# Reading the interface between a minibinder and an Enterococcus protein

The target, a methyltransferase domain-containing protein from Enterococcus: MIREIKMEVPMFSQSQDSIWLDDHIAPKMLAAHLDSEFDGATRNSEYISQSMKWLTQKCPVQEFPKLLDLGCGPGIYAEKFCEAGYQVKGIDFSELSIAYAKNSAKEKDYTIDYQCGDYLTADLGKEQYDVIVLIYCDLGVFSPTDRQRIFQKVYRALKPGGRFIFDVFTPQKYAAFEEANTWQVEEDNFWTKEKCIHLSAQKTYPGTTTYLDQHYLLYPDSFKEFFIWETVFAEEELLAELKKIGFASNEICGDLLGRPSMVESETLCFVVEK

The starting minibinder, 63 residues long: SREQRRSRLRFILRVLLRQLKQEGINLLDEFNDSEEDVQRMMDYARDNPQYQELYEFMKEFMA

Modelled complex:
Amino acid sequence: MIREIKMEVPMFSQSQDSIWLDDHIAPKMLAAHLDSEFDGATRNSEYISQSMKWLTQKCPVQEFPKLLDLGCGPGIYAEKFCEAGYQVKGIDFSELSIAYAKNSAKEKDYTIDYQCGDYLTADLGKEQYDVIVLIYCDLGVFSPTDRQRIFQKVYRALKPGGRFIFDVFTPQKYAAFEEANTWQVEEDNFWTKEKCIHLSAQKTYPGTTTYLDQHYLLYPDSFKEFFIWETVFAEEELLAELKKIGFASNEICGDLLGRPSMVESETLCFVVEK
Amino acid sequence: SREQRRSRLRFILRVLLRQLKQEGINLLDEFNDSEEDVQRMMDYARDNPQYQELYEFMKEFMA
Repeated sequence: MIREIKMEVPMFSQSQDSIWLDDHIAPKMLAAHLDSEFDGATRNSEYISQSMKWLTQKCPVQEFPKLLDLGCGPGIYAEKFCEAGYQVKGIDFSELSIAYAKNSAKEKDYTIDYQCGDYLTADLGKEQYDVIVLIYCDLGVFSPTDRQRIFQKVYRALKPGGRFIFDVFTPQKYAAFEEANTWQVEEDNFWTKEKCIHLSAQKTYPGTTTYLDQHYLLYPDSFKEFFIWETVFAEEELLAELKKIGFASNEICGDLLGRPSMVESETLCFVVEK
Repeated sequence: SREQRRSRLRFILRVLLRQLKQEGINLLDEFNDSEEDVQRMMDYARDNPQYQELYEFMKEFMA
């Protein structure tokens, strides 16, 4: 069944296709996440190493031994937490990433409980974890309703006194943003093996801090669509949302290294407590 | 189907028109999905070397 294609889509619409599930794109996305020197899809190895120092200082394993890594991807942080002595569970919706993560852990003889699933619908349990992390600014892909659902699930899954640590992007990330519409013919590259017309748009939604990176790969007899949503946040907005759930603020800083936030900071990191 | 291919072609041409307007080229005020508008956009792509690859591939959507 082929439906009519439109550039105008409702905010947080789910595209028919996913870059994480596409047979051609998903392996390239995984490879990009595993590149220790590439800072585009994930943080580089030095940042990860320094962030581990701060994270383990903030949630010492002796006090916070049970850790859930939400959106764990191929297990980069999950393995480092395991090496530091945590009892680690990782959840990610990408079957390819989880398969890689399981194989990596097996090869290294690490005990990590990996689950492939959508953490919007997965049961995280009640009072199971001392610390839950949601790293790589992933929260902004969710609608306000889904974000509240995630906060409620995390709160329920934490033990009393447990901590939730996550980072988000700030409006500074998009300070120079301009809407764009582009096209190009693609063949045998990141996007596609077969020749297609690639249409893309980068757009905003008035009155919000939500951005869409919108892609169509058009073939004569088929097409693919990918919508990549991102919301950026002010500190006060998220803190208010977290307090309504029941969290208390422990620390708010600029990144996962614990550095103070500045007006030019493109990220914020939250440490909140049940 | 042929109608589905033409629907995708019209979508491509609508996006091309937006691109041209961003560049200061107002080939049409609006793309009304008419065959006349399709042909005008295809003619523009044919007649401008920077769109030659796009034009040649777009013809596969017309078959």

The site combines target strands, carrying Trp183, Val185, Ile197, Leu199, Tyr216 and Leu218, with loops that include the stretch from Ile2 to Glu8 and the turn at Pro220 and Asp221. The binder meets this surface mainly through helices 1 and 3. Every structure and binding outcome here is a computational prediction, with no experimental measurement behind it.

Each candidate is made from, and compared with, the best design so far, called the parent sequence.

## 1. Glu53Trp

Problem: Does Glu53Trp make the binder bind the target better?

Solution: No, it is predicted to bind far worse, and the parent sequence stays. Glu53, in binder helix 3, rests against target Val185. With tryptophan the binder cannot be placed reliably, so poor accommodation of the large ring is only a guess.

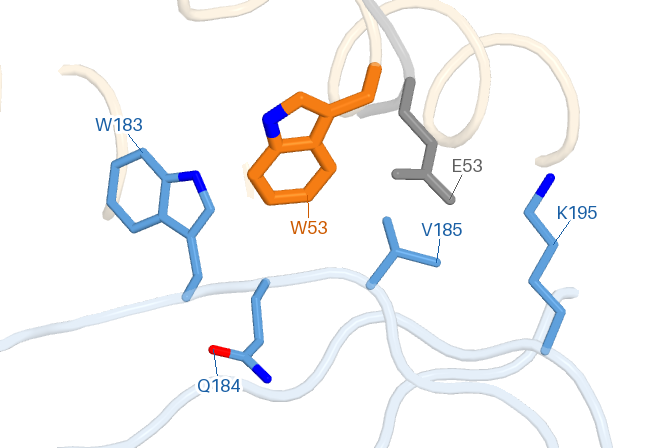
Glu53Trp, with the old side chain gray, the new one orange, and target Trp183, Gln184, Val185 and Lys195 blue. Throughout, dashed lines are the polar contacts of just the one model drawn; the description keeps to bonds found in a majority of the models.

## 2. Gln19Leu

Problem: Does Gln19Leu improve complementarity at the interface?

Solution: Yes, predicted binding improves, and the mutation is carried forward. Gln19, in binder helix 1, only grazes target Asn181, Thr182 and Trp183, whereas leucine settles against Asn181. A less flexible, nonpolar side chain may lie more steadily on this strand.

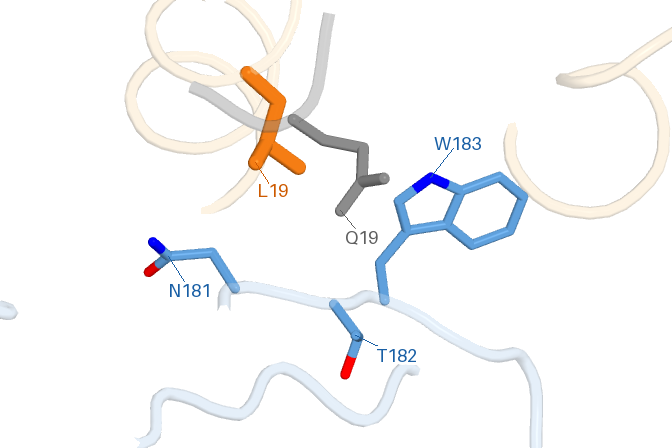
Gln19Leu beside target Asn181, Thr182 and Trp183.

## 3. Ser7Glu

Problem: Would we expect the Ser7Glu candidate to bind less well than the parent sequence?

Solution: No, comparable binding is expected, and serine stays. Ser7, in binder helix 1, brushes target Ile2. Glutamate reaches both Ile2 and Glu4 of the target, but brings negative charges together. Repulsion may cancel the added packing.

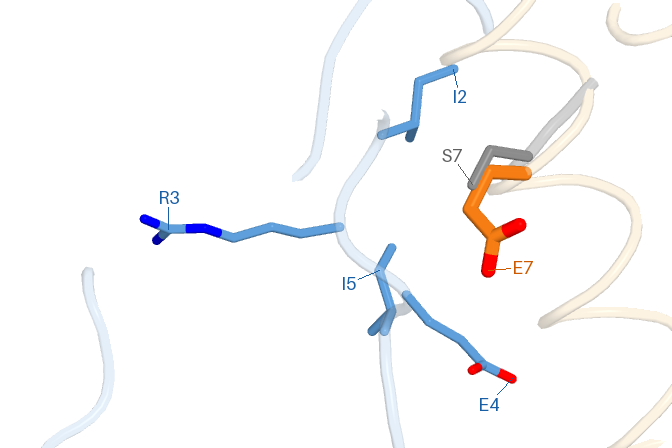
Ser7Glu with target Ile2, Arg3, Glu4 and Ile5.

## 4. Phe11Leu

Problem: Is binding gained or reduced with Phe11Leu?

Solution: Reduced, in the prediction, so phenylalanine remains. From binder helix 1, its ring bridges target loop residues Ile5, Lys6 and Met7 and strand residues Leu199, Tyr216 and Leu218. Leucine retains all but Lys6, yet probably fills this largely hydrophobic pocket less completely.

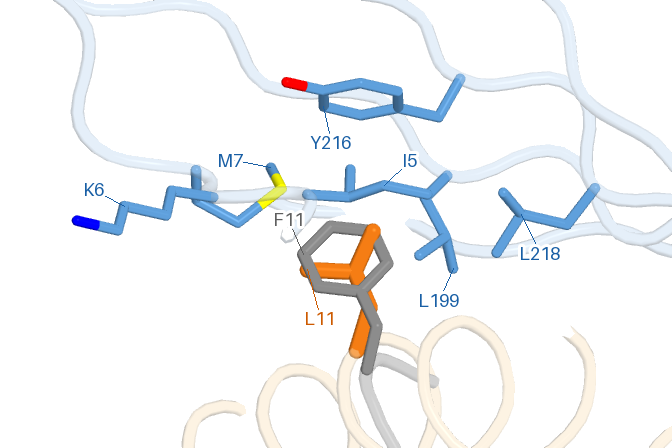
Phe11Leu among target Ile5, Lys6, Met7, Leu199, Tyr216 and Leu218.

## 5. Glu53Trp with Leu19 present

Problem: Does Glu53Trp help now that the binder carries Leu19?

Solution: No, computed binding is again far worse, and the candidate is dropped. Glutamate lies against target Val185, while tryptophan again leaves the binder's placement uncertain. The change in helix 1 does not rescue this mutation in helix 3.

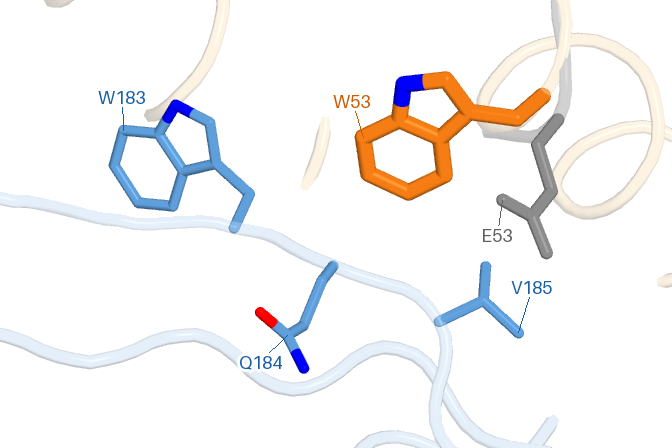
Glu53Trp near target Trp183, Gln184 and Val185.

## 6. Phe61Lys

Problem: Does Phe61Lys improve the fit to the target?

Solution: No, predicted binding worsens greatly, and phenylalanine is retained. Phe61, in binder helix 3, covers target Ile197, Leu218, Tyr219 and Pro220. The lysine candidate has no dependable bound arrangement to inspect, but a charged, flexible chain is plausibly a poor cover for this nonpolar patch.

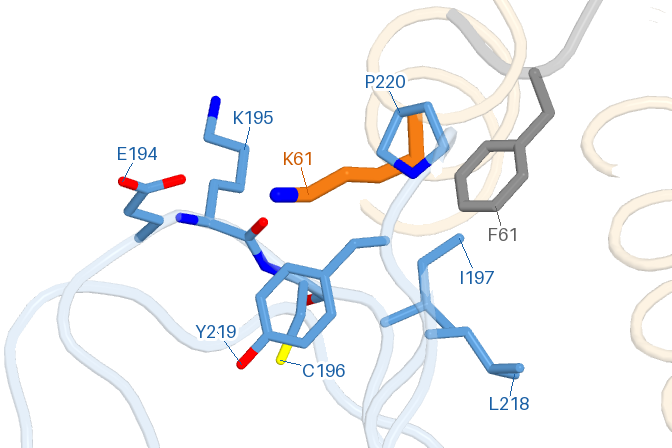
Phe61Lys, laid onto the parent's pose, with target residues including Ile197, Leu218, Tyr219 and Pro220.

## 7. Phe11Ile

Problem: Should we anticipate weaker binding from Phe11Ile than from the parent sequence?

Solution: Yes, much weaker binding is predicted, so Phe11 stays. Of the target pocket around the ring, isoleucine holds only Ile5. Its binder neighbours suffer too: Arg8 leaves target Leu218, Val15 leaves target Met7, and Arg18 loses its salt bridge to target Glu8.

Since leucine also falls short, hydrophobicity alone seems insufficient. Isoleucine branches closer to the backbone, which may make it the poorer substitute for a long, flat ring.

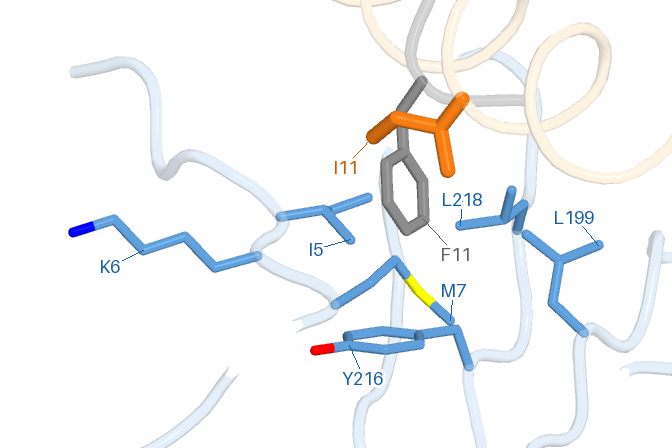
Phe11Ile among target Ile5, Lys6, Met7, Leu199, Tyr216 and Leu218.

## 8. Glu3Met

Problem: Is binding gained or reduced with Glu3Met?

Solution: Neither; modelled binding is about the same, and the parent sequence stands. At this position early in binder helix 1, both side chains lean on target Ile2. Removing the charge brings no new partner.

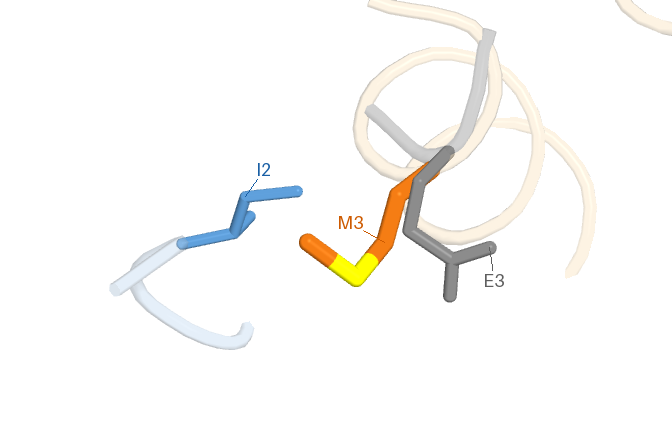
Glu3Met next to target Ile2.

## 9. Ile12Val

Problem: Does Ile12Val make the binder hold the target better?

Solution: No, predicted binding stays about level, and isoleucine is kept. Ile12, in binder helix 1, contacts target Ile197 and Leu218. Valine, one carbon smaller, reaches only Ile197, but apparently supplies enough nonpolar bulk.

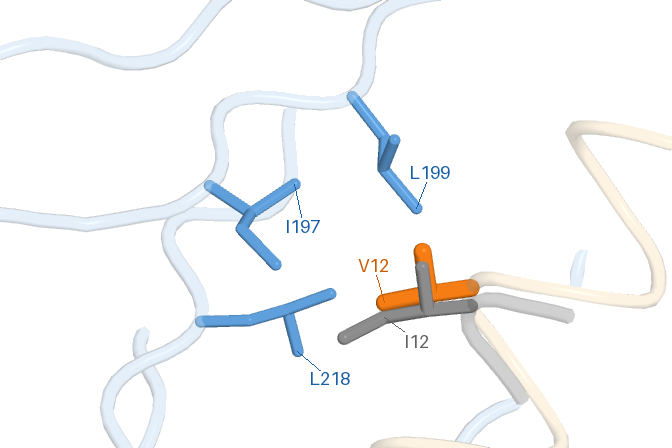
Ile12Val with target Ile197, Leu199 and Leu218.

## 10. Arg5Tyr

Problem: Does Arg5Tyr improve complementarity with the target?

Solution: No, computed binding worsens sharply, so arginine remains. Arg5, in binder helix 1, lies on target Pro220 and forms a salt bridge with target Asp221. Tyrosine touches both but has no positive charge, suggesting that charge pairing matters more here than contact alone.

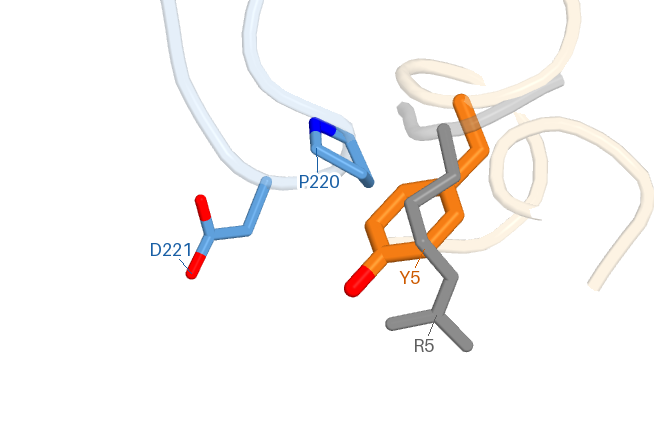
Arg5Tyr beside target Pro220 and Asp221.

## 11. Val15Tyr

Problem: Would we expect Val15Tyr to bind less well than the parent sequence?

Solution: No, better binding is expected, and this candidate becomes the parent sequence. Val15, in binder helix 1, contacts target Met7 and Leu199. Tyrosine keeps these and extends to target Asn181, Thr182 and Ser200, hydrogen bonding to the backbones of Thr182 and Ser200. Binder Arg14 also gains a salt bridge to target Glu4. The ring probably fills space that valine leaves open.

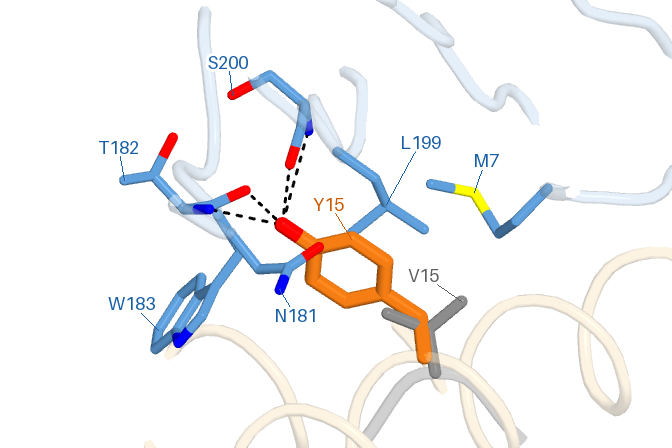
Val15Tyr with target Met7, Asn181, Thr182, Trp183, Leu199 and Ser200.

## 12. Ser7Glu with Tyr15 present

Problem: Is binding gained or reduced with Ser7Glu in this new background?

Solution: Neither; the prediction hardly moves, and serine stays. Binder Ser7 skims target Ile2 and Glu4, while glutamate finds no lasting partner. The salt bridge from binder Arg14 to target Glu4 disappears, which suggests that it contributes little.

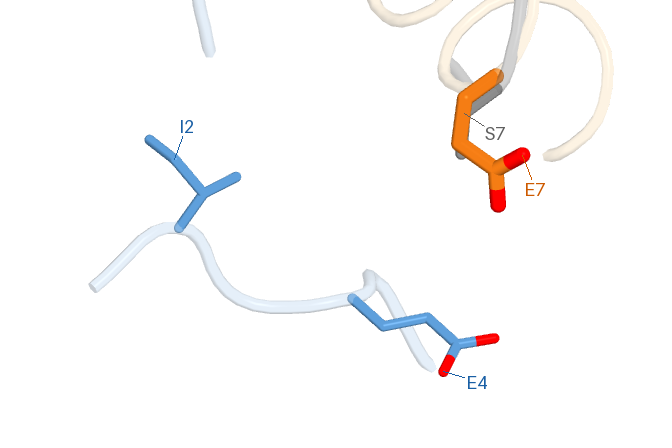
Ser7Glu near target Ile2 and Glu4.

## 13. Ser1Leu and Glu60Trp

Problem: Do Ser1Leu and Glu60Trp together make the binder bind better?

Solution: No, predicted binding is much the same, and neither is adopted. Binder position 1, in a loop, makes no steady target contact either way. In helix 3, Glu60 scarcely reaches target Pro220, whereas tryptophan lies against Pro220 and Lys195.

Elsewhere, binder Arg5 gains a hydrogen bond to the target Pro220 backbone, and binder Tyr15 and Phe57 reach target Trp183 and Val185, respectively. However, binder Arg8, Arg14 and Phe61 lose their respective contacts with target Leu218, Glu4 and Ile197. Gains and losses may balance, though neither mutation is tested alone.

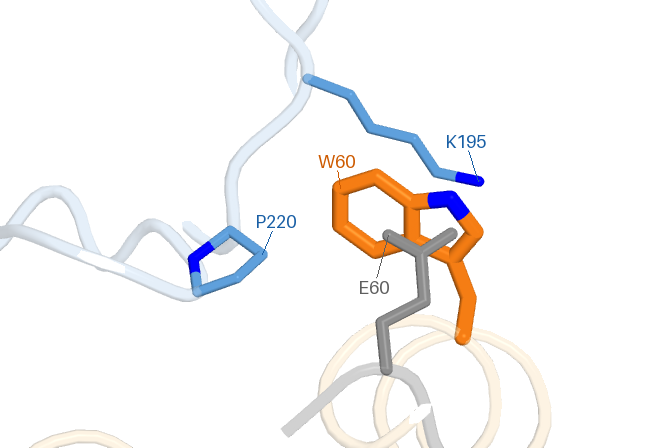
Glu60Trp beside target Lys195 and Pro220.

## 14. Ile12Ala

Problem: Does Ile12Ala improve the fit at the interface?

Solution: No, modelled binding worsens, and Ile12 remains. In this parent sequence it rests on target Leu218, while alanine only grazes Leu218 and Leu199. Binder Arg8 also loses target Leu218, although binder Phe57 gains target Pro220. Given that valine is tolerated earlier, alanine probably removes too much hydrophobic volume.

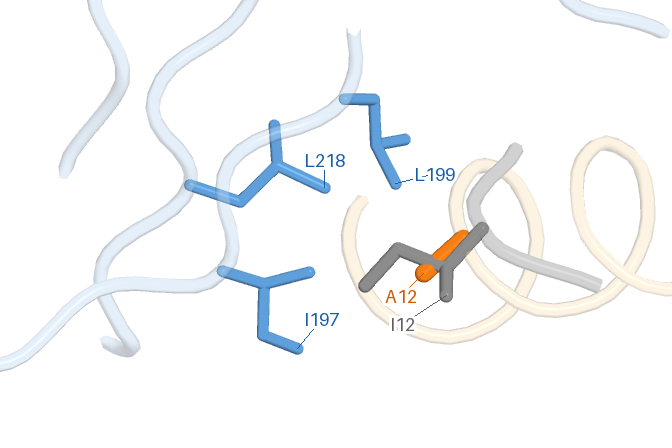
Ile12Ala with target Ile197, Leu199 and Leu218.

## 15. Arg8Asn and Tyr15Phe

Problem: Should we anticipate weaker binding when Arg8Asn and Tyr15Phe are combined?

Solution: No, better binding is predicted, and both enter the parent sequence. Arg8, in binder helix 1, stretches over target Leu218, Asp221, Ser222 and Phe223 and hydrogen bonds to the target backbone at Tyr219 and Pro220. The shorter asparagine keeps Leu218 and bonds to the backbone at Tyr219 and Ser222.

Binder Phe15 preserves tyrosine's packing without its hydrogen bonds. Binder Gln4 gains contact with target Asp221 and a hydrogen bond to the target Arg3 backbone, while binder Arg14 loses its salt bridge to target Glu4. A compact amide may suit the turn, and the tyrosine hydroxyl may be dispensable, but neither mutation can be credited separately.

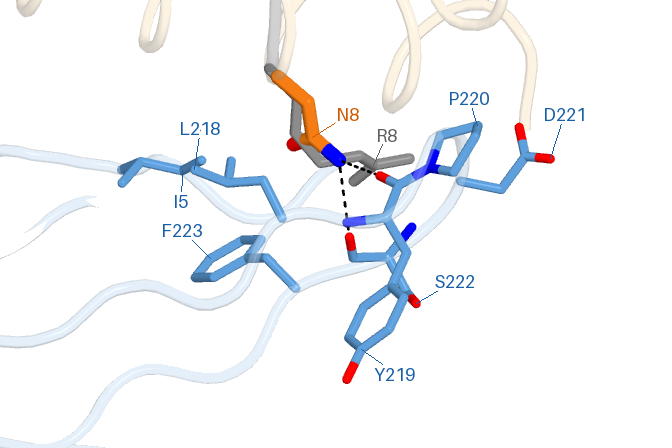
Arg8Asn with target Ile5 and Leu218 through Phe223.

## 16. Gln4Arg

Problem: Is binding gained or reduced with Gln4Arg?

Solution: Neither; computed binding is essentially unchanged, and glutamine stays. From binder helix 1, both residues contact target Ile2 and Asp221 and hydrogen bond to the target Arg3 backbone. Arginine adds target Ser222 and Phe223, and binder Arg10 gains a salt bridge to target Glu4. The contacts do not explain why no benefit follows.

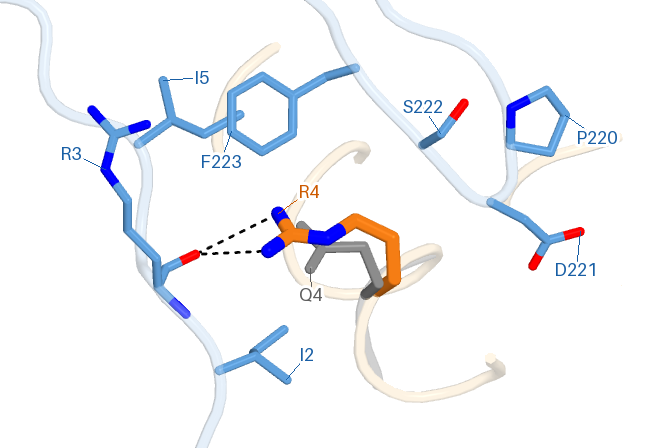
Gln4Arg near target residues including Ile2, Arg3, Asp221, Ser222 and Phe223.

## 17. Phe15Trp

Problem: Does Phe15Trp make the binder bind the target better?

Solution: No, predicted binding stays about the same, and Phe15 is retained. Tryptophan extends to target Ala201, Gln214 and Tyr216, hydrogen bonds to Asn181, and exchanges packing against Thr182 for a hydrogen bond to its backbone. Phenylalanine may already capture most of what an aromatic ring offers here.

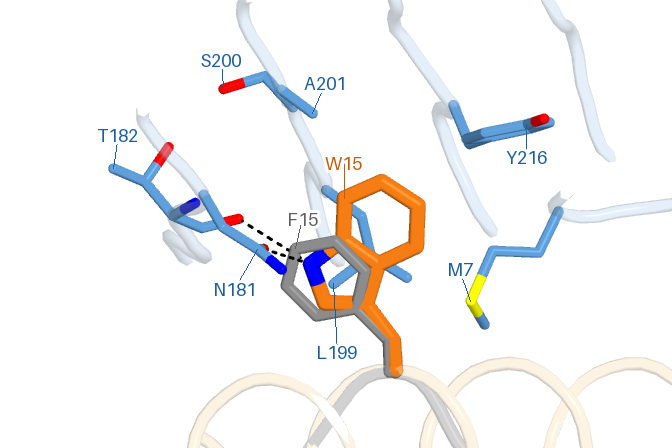
Phe15Trp among target Met7, Asn181, Thr182, Leu199, Ser200, Ala201 and Tyr216.

## 18. Phe57Gln

Problem: Does Phe57Gln improve complementarity at the interface?

Solution: No, modelled binding is roughly unchanged, and the parent sequence stands. Phe57, in binder helix 3, lies along target Lys195, Cys196 and Ile197. Glutamine keeps Lys195 and Ile197, and binder Glu53 gains contact with target Trp183. This position appears not to require a ring.

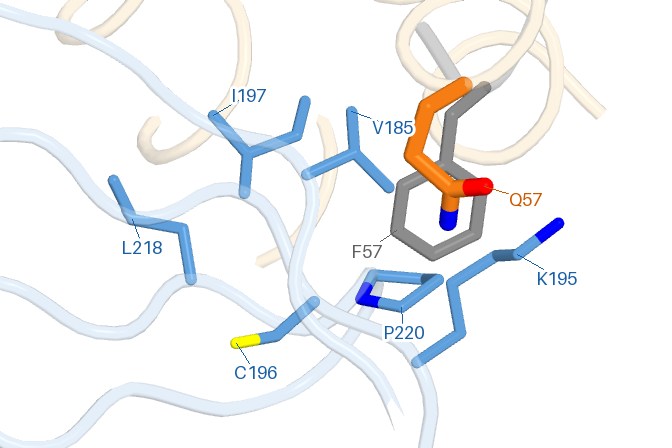
Phe57Gln with target residues including Lys195, Cys196 and Ile197.

## The resulting design

The best design overall: SREQRRSNLRFILRFLLRLLKQEGINLLDEFNDSEEDVQRMMDYARDNPQYQELYEFMKEFMA

It differs from the start by Arg8Asn, Val15Phe (by way of tyrosine) and Gln19Leu. It is predicted to bind far better than the starting design, and its interface is modelled with confidence.

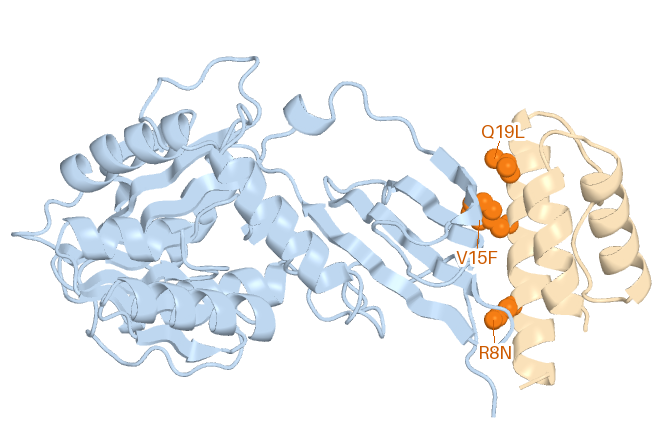
The whole final complex, with the target pale blue, the binder pale orange, and the side chains that differ from the start as orange spheres.

## What does this target want from a binder?

The predictions favor a hydrophobic core built from binder helices 1 and 3. Phe11 fills the pocket between the target's N-terminal loop and its strands, and Phe61 covers the patch around target Ile197 and Leu218. Position 15 does best with an aromatic ring reaching from target Met7 and Leu199 toward Asn181 and Ser200. Position 12 calls for the nonpolar bulk of isoleucine or valine, and position 19 prefers leucine to glutamine.

At the target's turn, they favor a positive charge at binder position 5, paired with target Asp221. Binder Asn8, bonding to the nearby target backbone, is supported only in combination with Phe15. Binder positions 3, 4, 7 and 57 tolerate the substitutions tried, as do 1 and 60 together, so extra contacts alone do not guarantee a predicted gain.

The changes to avoid, on these predictions, are leucine or isoleucine for Phe11, lysine for Phe61, alanine for Ile12, tryptophan for Glu53, and trading the Arg5 salt bridge for a neutral ring.